Target: cobalamin biosynthesis protein CbiG from Lutibaculum baratangense.

Target sequence: MTPMPEDRLIVAAGFGMRREVGTSELVALFNSALAQSGLERDAISCFATLTDRTALPAFRAAVIHFGAATRIVTRGEMARVKHRIVTHSPEVERLYGVGSVAEAVALIAAGSDSQILLPRIVSPAATCALAAPPA

Starting nanobody, numbered sequentially along the chain: EVQLVESGGGTVQPGGSLRLSCEVSGTGFRIIRYGWDRQAPGKQRELVATINILGYTKYADSVKGRFAISRDKDKNTVYLEMNNLKPEDTAVYYCDVRFFDADTGEPYNSWGQGTQVTVSS

Every structure and binding effect described here is predicted by computation, and none comes from an experiment.

## Step 1: R98S

R98S, in the binder's CDR3, is predicted to be helpful, and the variant becomes the incumbent, the best design so far and the base for further mutations. The starting nanobody cannot be placed reliably on the target, whereas this one can. Ser98 itself makes no consistent contact with the target, so its contacts do not explain the gain. Removing a long, charged side chain may let the loop adopt a more suitable shape.

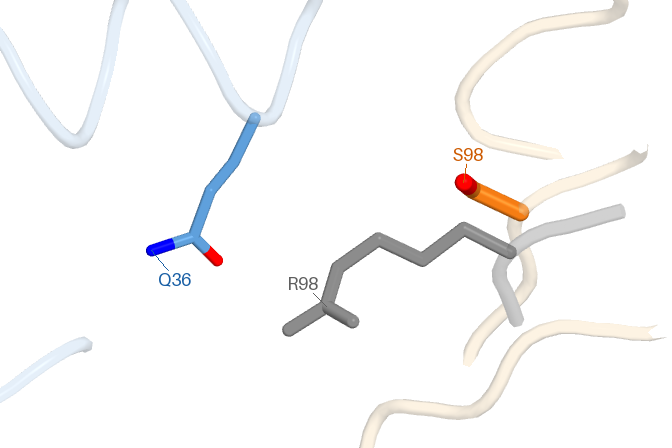
R98S near target Gln36, with the old side chain in gray, the new one in orange and the target in blue. In every panel, a dashed line is a polar contact in that particular model; the description keeps to bonds found in a majority of the models.

## Step 2: G105Q

G105Q, further along CDR3, is predicted to impair binding and is not kept. Gly105 only grazes target Val86, Thr87 and Pro119, and with glutamine there the complex has no dependable modelled arrangement. Glycine needs little room and allows unusual backbone angles, either of which may matter to the loop in this particular design.

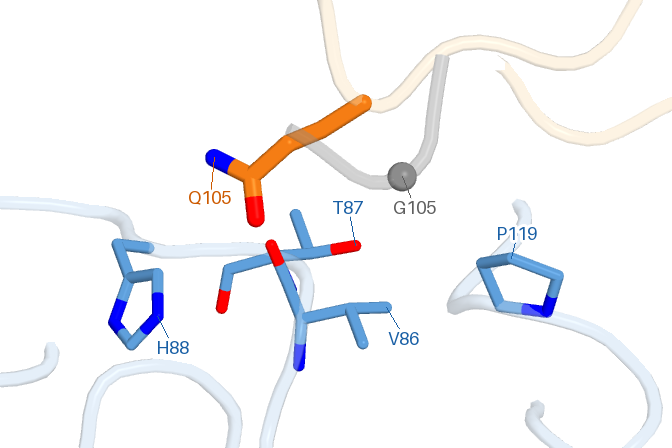
G105Q laid onto the earlier design's pose, with target Val86, Thr87, His88 and Pro119.

## Step 3: R33L

With R33L in CDR1, the modelled interaction gets stronger, and the mutation is carried forward. Arg33 brushes target Ala35, Gln36, Ser37 and Gly38, where a helix runs into a loop. Leu33 settles against Gly38, although binder Asn52 loses its contact with target Leu39. Glycine leaves the backbone exposed, and a compact nonpolar side chain plausibly covers that surface better than a long, charged one.

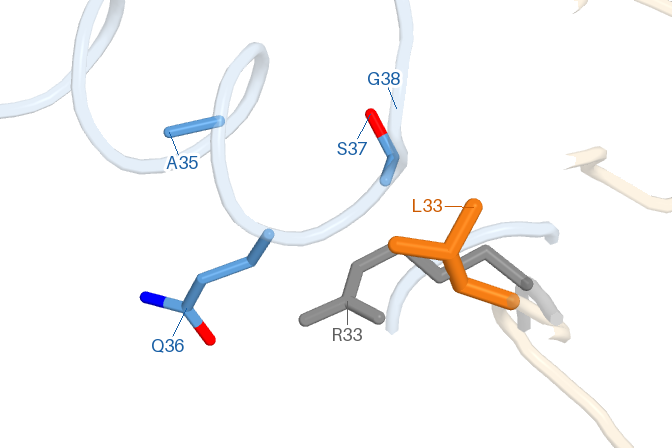
R33L beside target Ala35, Gln36, Ser37 and Gly38.

## Step 4: R30L and E106Q

R30L in CDR1 and E106Q in CDR3 are together expected to reduce affinity sharply, so the incumbent stays. Arg30 forms hydrogen bonds to target Gln115 and the backbone of Ile116, while Glu106 has no lasting contact with the target. The double mutant cannot be positioned with confidence. A leucine side chain cannot replace those hydrogen bonds, which makes R30L the likelier cause, but this step does not separate the two mutations.

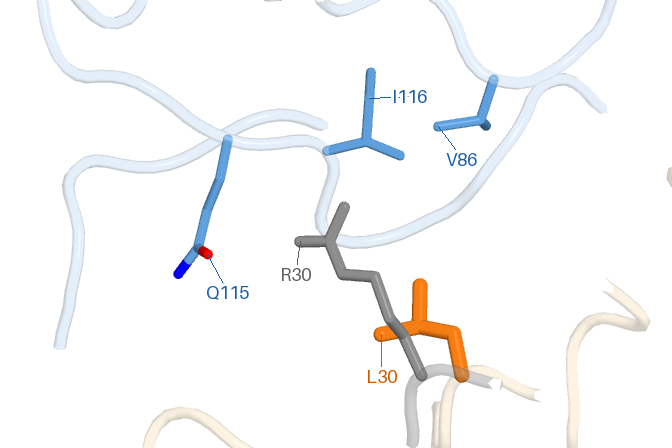
R30L with target Val86, Gln115 and Ile116.

## Step 5: G105Q

G105Q, now in a design carrying Leu33, is inferior by the score and is dropped. In place of glycine's faint contacts, Gln105 rests on target Thr87 and hydrogen-bonds to the backbone of His88. Elsewhere, however, binder Arg30 loses its hydrogen bond to target Gln115, and binder Asn52 loses its bond to the backbone of target Gly38. The local gain appears to cost more than it returns.

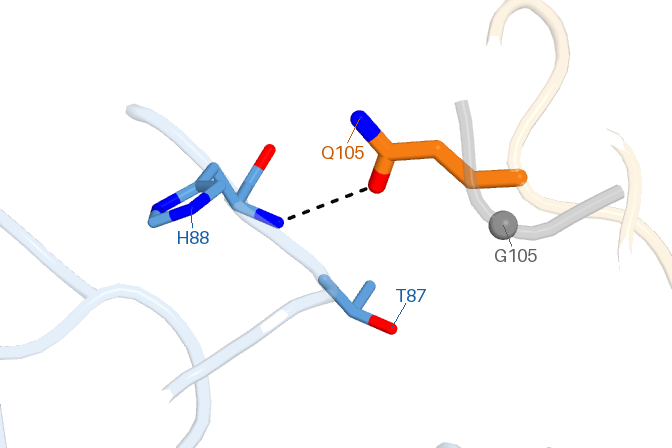
G105Q with target Thr87 and His88, the old binder laid onto the new pose.

## Step 6: R30L

R30L on its own is predicted to be very harmful, and the incumbent keeps Arg30. Without the arginine that bonds to target Gln115 and the Ile116 backbone, no reliable binding geometry emerges. This mutation is therefore enough to produce a loss like that of step 4. In the current design, those polar contacts seem to hold the nanobody in position.

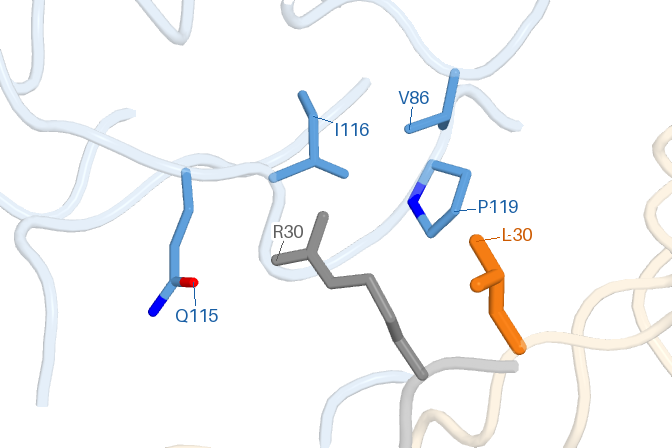
R30L with target Val86, Gln115, Ile116 and Pro119.

## Step 7: R30L and P107H

Combining R30L with P107H in CDR3 is predicted to improve binding, and both mutations enter the incumbent. The nanobody shifts on the target. Pro107 has no regular partner there, but His107 lies against target Leu118, Pro119 and Ile121 and hydrogen-bonds to the backbone of Pro119 and Arg120. Leu30 gives up the arginine's hydrogen bonds and meets target Pro119. Binder Ile32 moves from target Leu118 to Pro119, and binder Asn52 loses its bond to the target's Gly38 backbone.

This variant differs from that of step 6 only by P107H, so the histidine accounts for the recovery. Its ring offers both a flat surface and polar nitrogens, probably supplying an anchor that makes Arg30 dispensable. Whether Leu30 itself helps is unknown, since P107H is not tested alone.

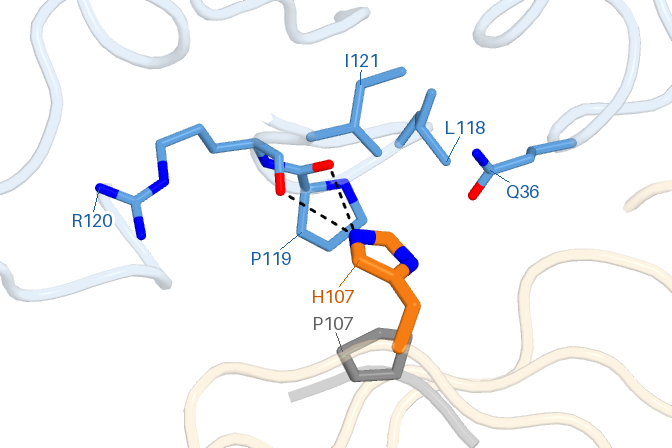
P107H among target Gln36, Leu118, Pro119, Arg120 and Ile121.

## Step 8: L33M and K58F

With L33M in CDR1 and K58F in CDR2, the modelled interaction gets much weaker, and neither is retained. Met33 covers target Gly38 as leucine does. Lys58 runs along target Gly38, Leu39 and Glu40, hydrogen-bonds to the Leu39 backbone and forms a salt bridge with Glu40, whereas Phe58 keeps no stable contact. Losing the lysine's charge and hydrogen bond is the probable cause, though a contribution from L33M cannot be excluded.

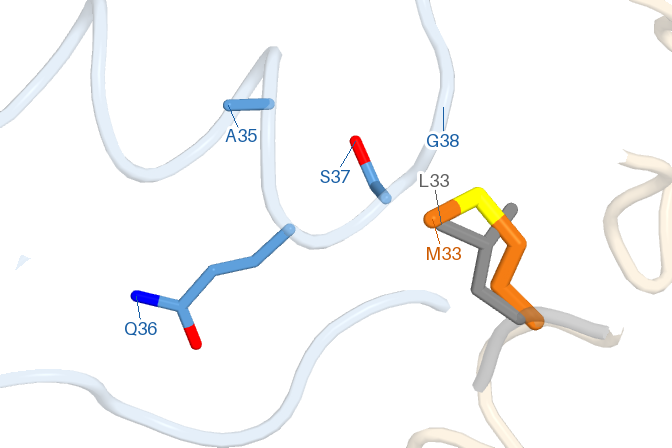
L33M beside target Ala35, Gln36, Ser37 and Gly38.

## Step 9: F100L

The CDR3 mutation F100L is expected to reduce affinity greatly, leaving the incumbent unchanged. Phe100 sits against target Val86, Thr87 and Pro119, bridging two loops. With Leu100, the prediction no longer settles on a trustworthy complex. Leucine is also hydrophobic, so the site seems to need the reach and broad face of the aromatic ring.

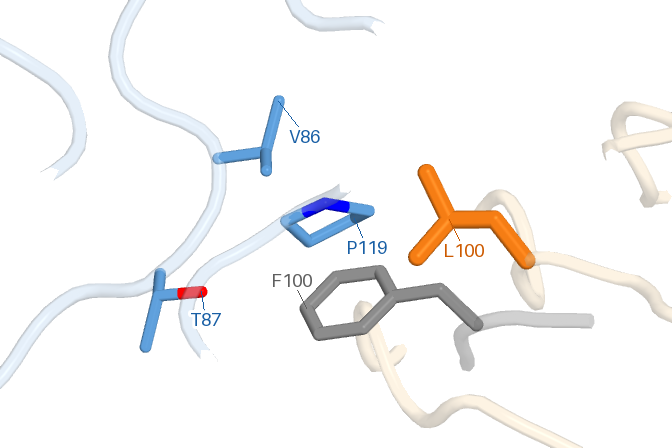
F100L with target Val86, Thr87 and Pro119.

## Step 10: G105Q

G105Q, made this time alongside Leu30 and His107, is superior by the score and joins the incumbent. Here Gly105 makes no persistent contact with the target. Gln105 reaches target Thr87 and His88 and hydrogen-bonds to the His88 backbone, much as in step 5, but now no contact is lost elsewhere. The shift in step 7 may let the glutamine fit without disturbing the rest of the interface. A mutation's predicted effect can thus reverse when the surrounding design changes.

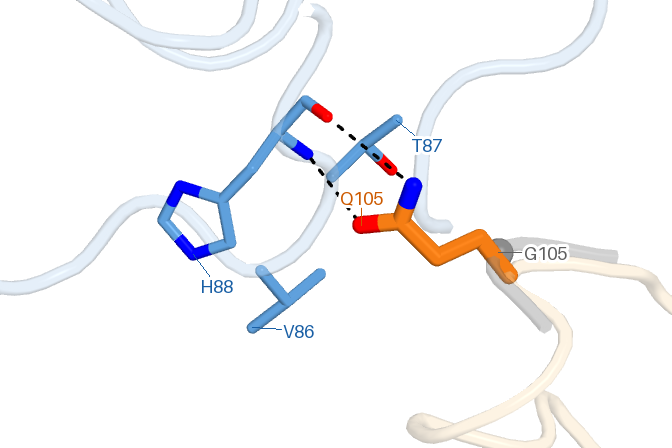
G105Q with target Val86, Thr87 and His88.

## Step 11: L33R and H107L

The pair L33R and H107L is predicted to impair binding severely and is discarded. Arg33 trades leucine's contact with target Gly38 for a hydrogen bond to the Ala35 backbone. Leu107 only skims target Gln36, Leu118, Pro119 and Ile121, and its side chain cannot make histidine's hydrogen bonds. Binder Lys58 also loses its bond to the backbone of target Leu39. Removal of the histidine anchor would fit so large a loss, but both mutations may contribute.

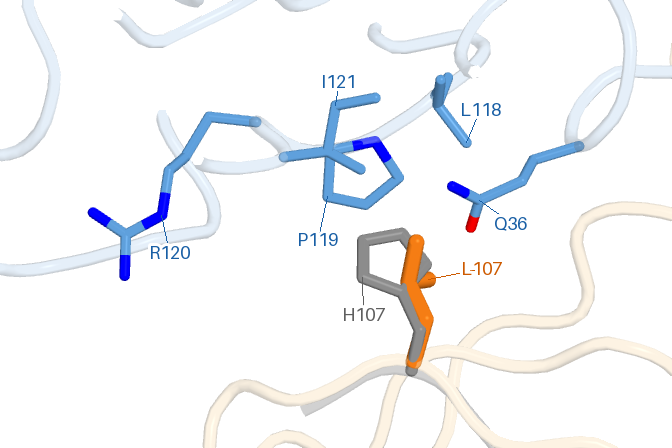
H107L among target Gln36, Leu118, Pro119, Arg120 and Ile121.

## Step 12: F99Y

F99Y in CDR3 is predicted to be harmless but brings no clear benefit, so the incumbent stands. Neither Phe99 nor Tyr99 engages the target consistently. The mutation keeps the ring and adds a hydroxyl, which apparently has nothing across the interface to bond with.

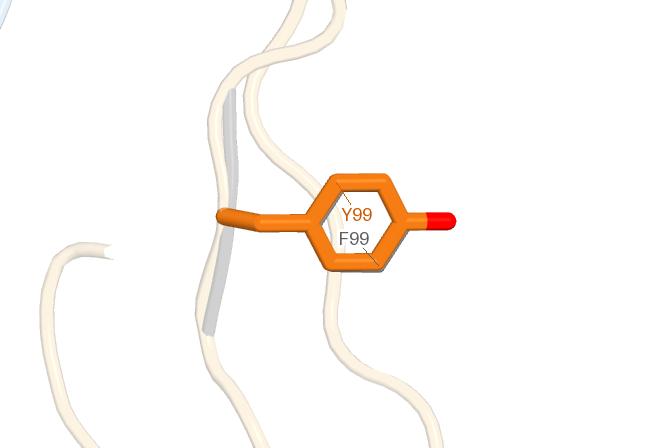
F99Y, with no target residue near enough to be drawn.

## Step 13: I31P, F99Y and A102Y

I31P in CDR1, with F99Y and A102Y in CDR3, is expected to enhance affinity, and all three are kept. Tyr102 leans on target Val86, whereas the small Ala102 has no sustained contact. Positions 31 and 99 have no regular target partner before or after. Target Leu118 gains a contact with binder Ile32 and loses one with binder His107.

The new ring against a nonpolar valine is the most visible explanation, and F99Y alone makes little difference in step 12. Pro31 could also help by stiffening CDR1, so the credit cannot go to any one mutation.

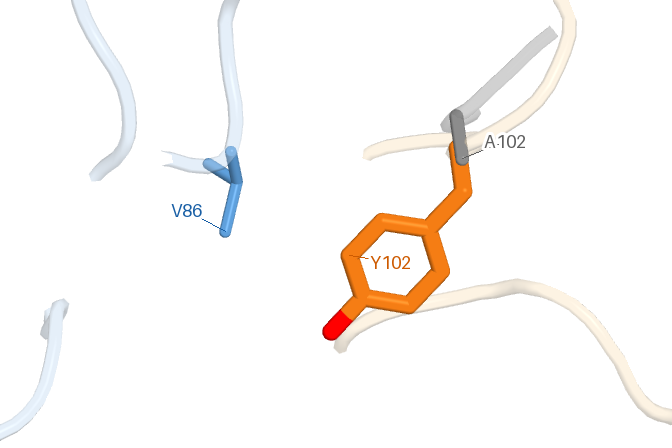
A102Y next to target Val86.

## Step 14: F100V

With F100V, the modelled interaction gets weaker, and Phe100 stays. Val100 still meets target Pro119 but no longer reaches Val86 or Thr87. Binder Gln105 picks up contact with target Thr87, while binder His107 loses its hydrogen bond to the Pro119 backbone and its contact with Ile121. As in step 9, a smaller aliphatic side chain seems unable to stand in for the ring.

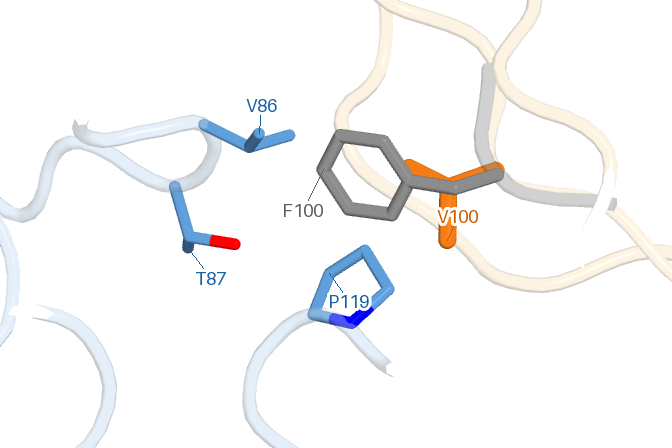
F100V with target Val86, Thr87 and Pro119.

## Step 15: L33R

L33R by itself is predicted to be harmful and is not adopted. Leu33 lies against target Ser37 and Gly38. Arg33 keeps the Gly38 contact and hydrogen-bonds to the backbone of Ala35 and Gln36, while binder Ile32 and His107 gain contacts with target Ser37 and Leu118, respectively. These additions do not explain the loss. One possibility, consistent with steps 3 and 11, is that immobilizing arginine and stripping water from its charge costs more than its hydrogen bonds repay.

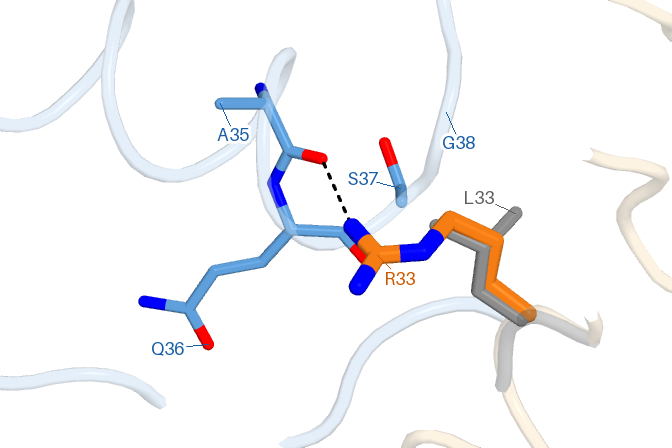
L33R beside target Ala35, Gln36, Ser37 and Gly38.

## The resulting design

The best design overall is the incumbent from step 13, which carries R30L, I31P, R33L, R98S, F99Y, A102Y, G105Q and P107H. It is far superior to the starting nanobody by the score, and its interface is predicted with confidence.

Final sequence: EVQLVESGGGTVQPGGSLRLSCEVSGTGFLPILYGWDRQAPGKQRELVATINILGYTKYADSVKGRFAISRDKDKNTVYLEMNNLKPEDTAVYYCDVSYFDYDTQEHYNSWGQGTQVTVSS

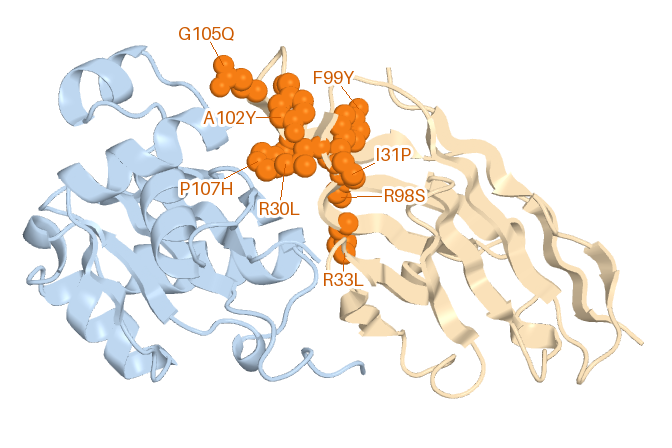
The whole final complex, with the target in pale blue, the binder in pale orange and the side chains that differ from the start as orange spheres.

## What CbiG wants from a binder

The predictions favor a binder that covers three patches of the target. On the largely nonpolar stretch from target Leu117 to Ile121, they favor hydrophobic side chains: binder Leu30 and Ile32 around Pro119, and binder Ile53 and Leu54 at Leu117. Of these, positions 32, 53 and 54 are never varied. Binder position 107 is best served by histidine, which both covers this surface and bonds to its backbone.

At the target loop from Val86 to His88, the predictions favor an aromatic ring at binder position 100 that spans across to target Pro119. Binder Tyr102 adds cover over Val86, and Gln105 bonds to the His88 backbone, though the glutamine is predicted to help only once Leu30 and His107 are present.

Along target Ser37 to Glu40, they favor leucine at binder position 33 and a positively charged lysine at 58, facing Glu40. Binder Asn52 and Tyr56 support this patch at the target's Ser37 backbone and Leu39, respectively.

The predictions argue against smaller aliphatic residues at binder position 100, arginine at 33 or 98, and removing Arg30 without His107 in place. Nonpolar replacements for Lys58 or His107 also look risky, although each is tested only alongside a second mutation.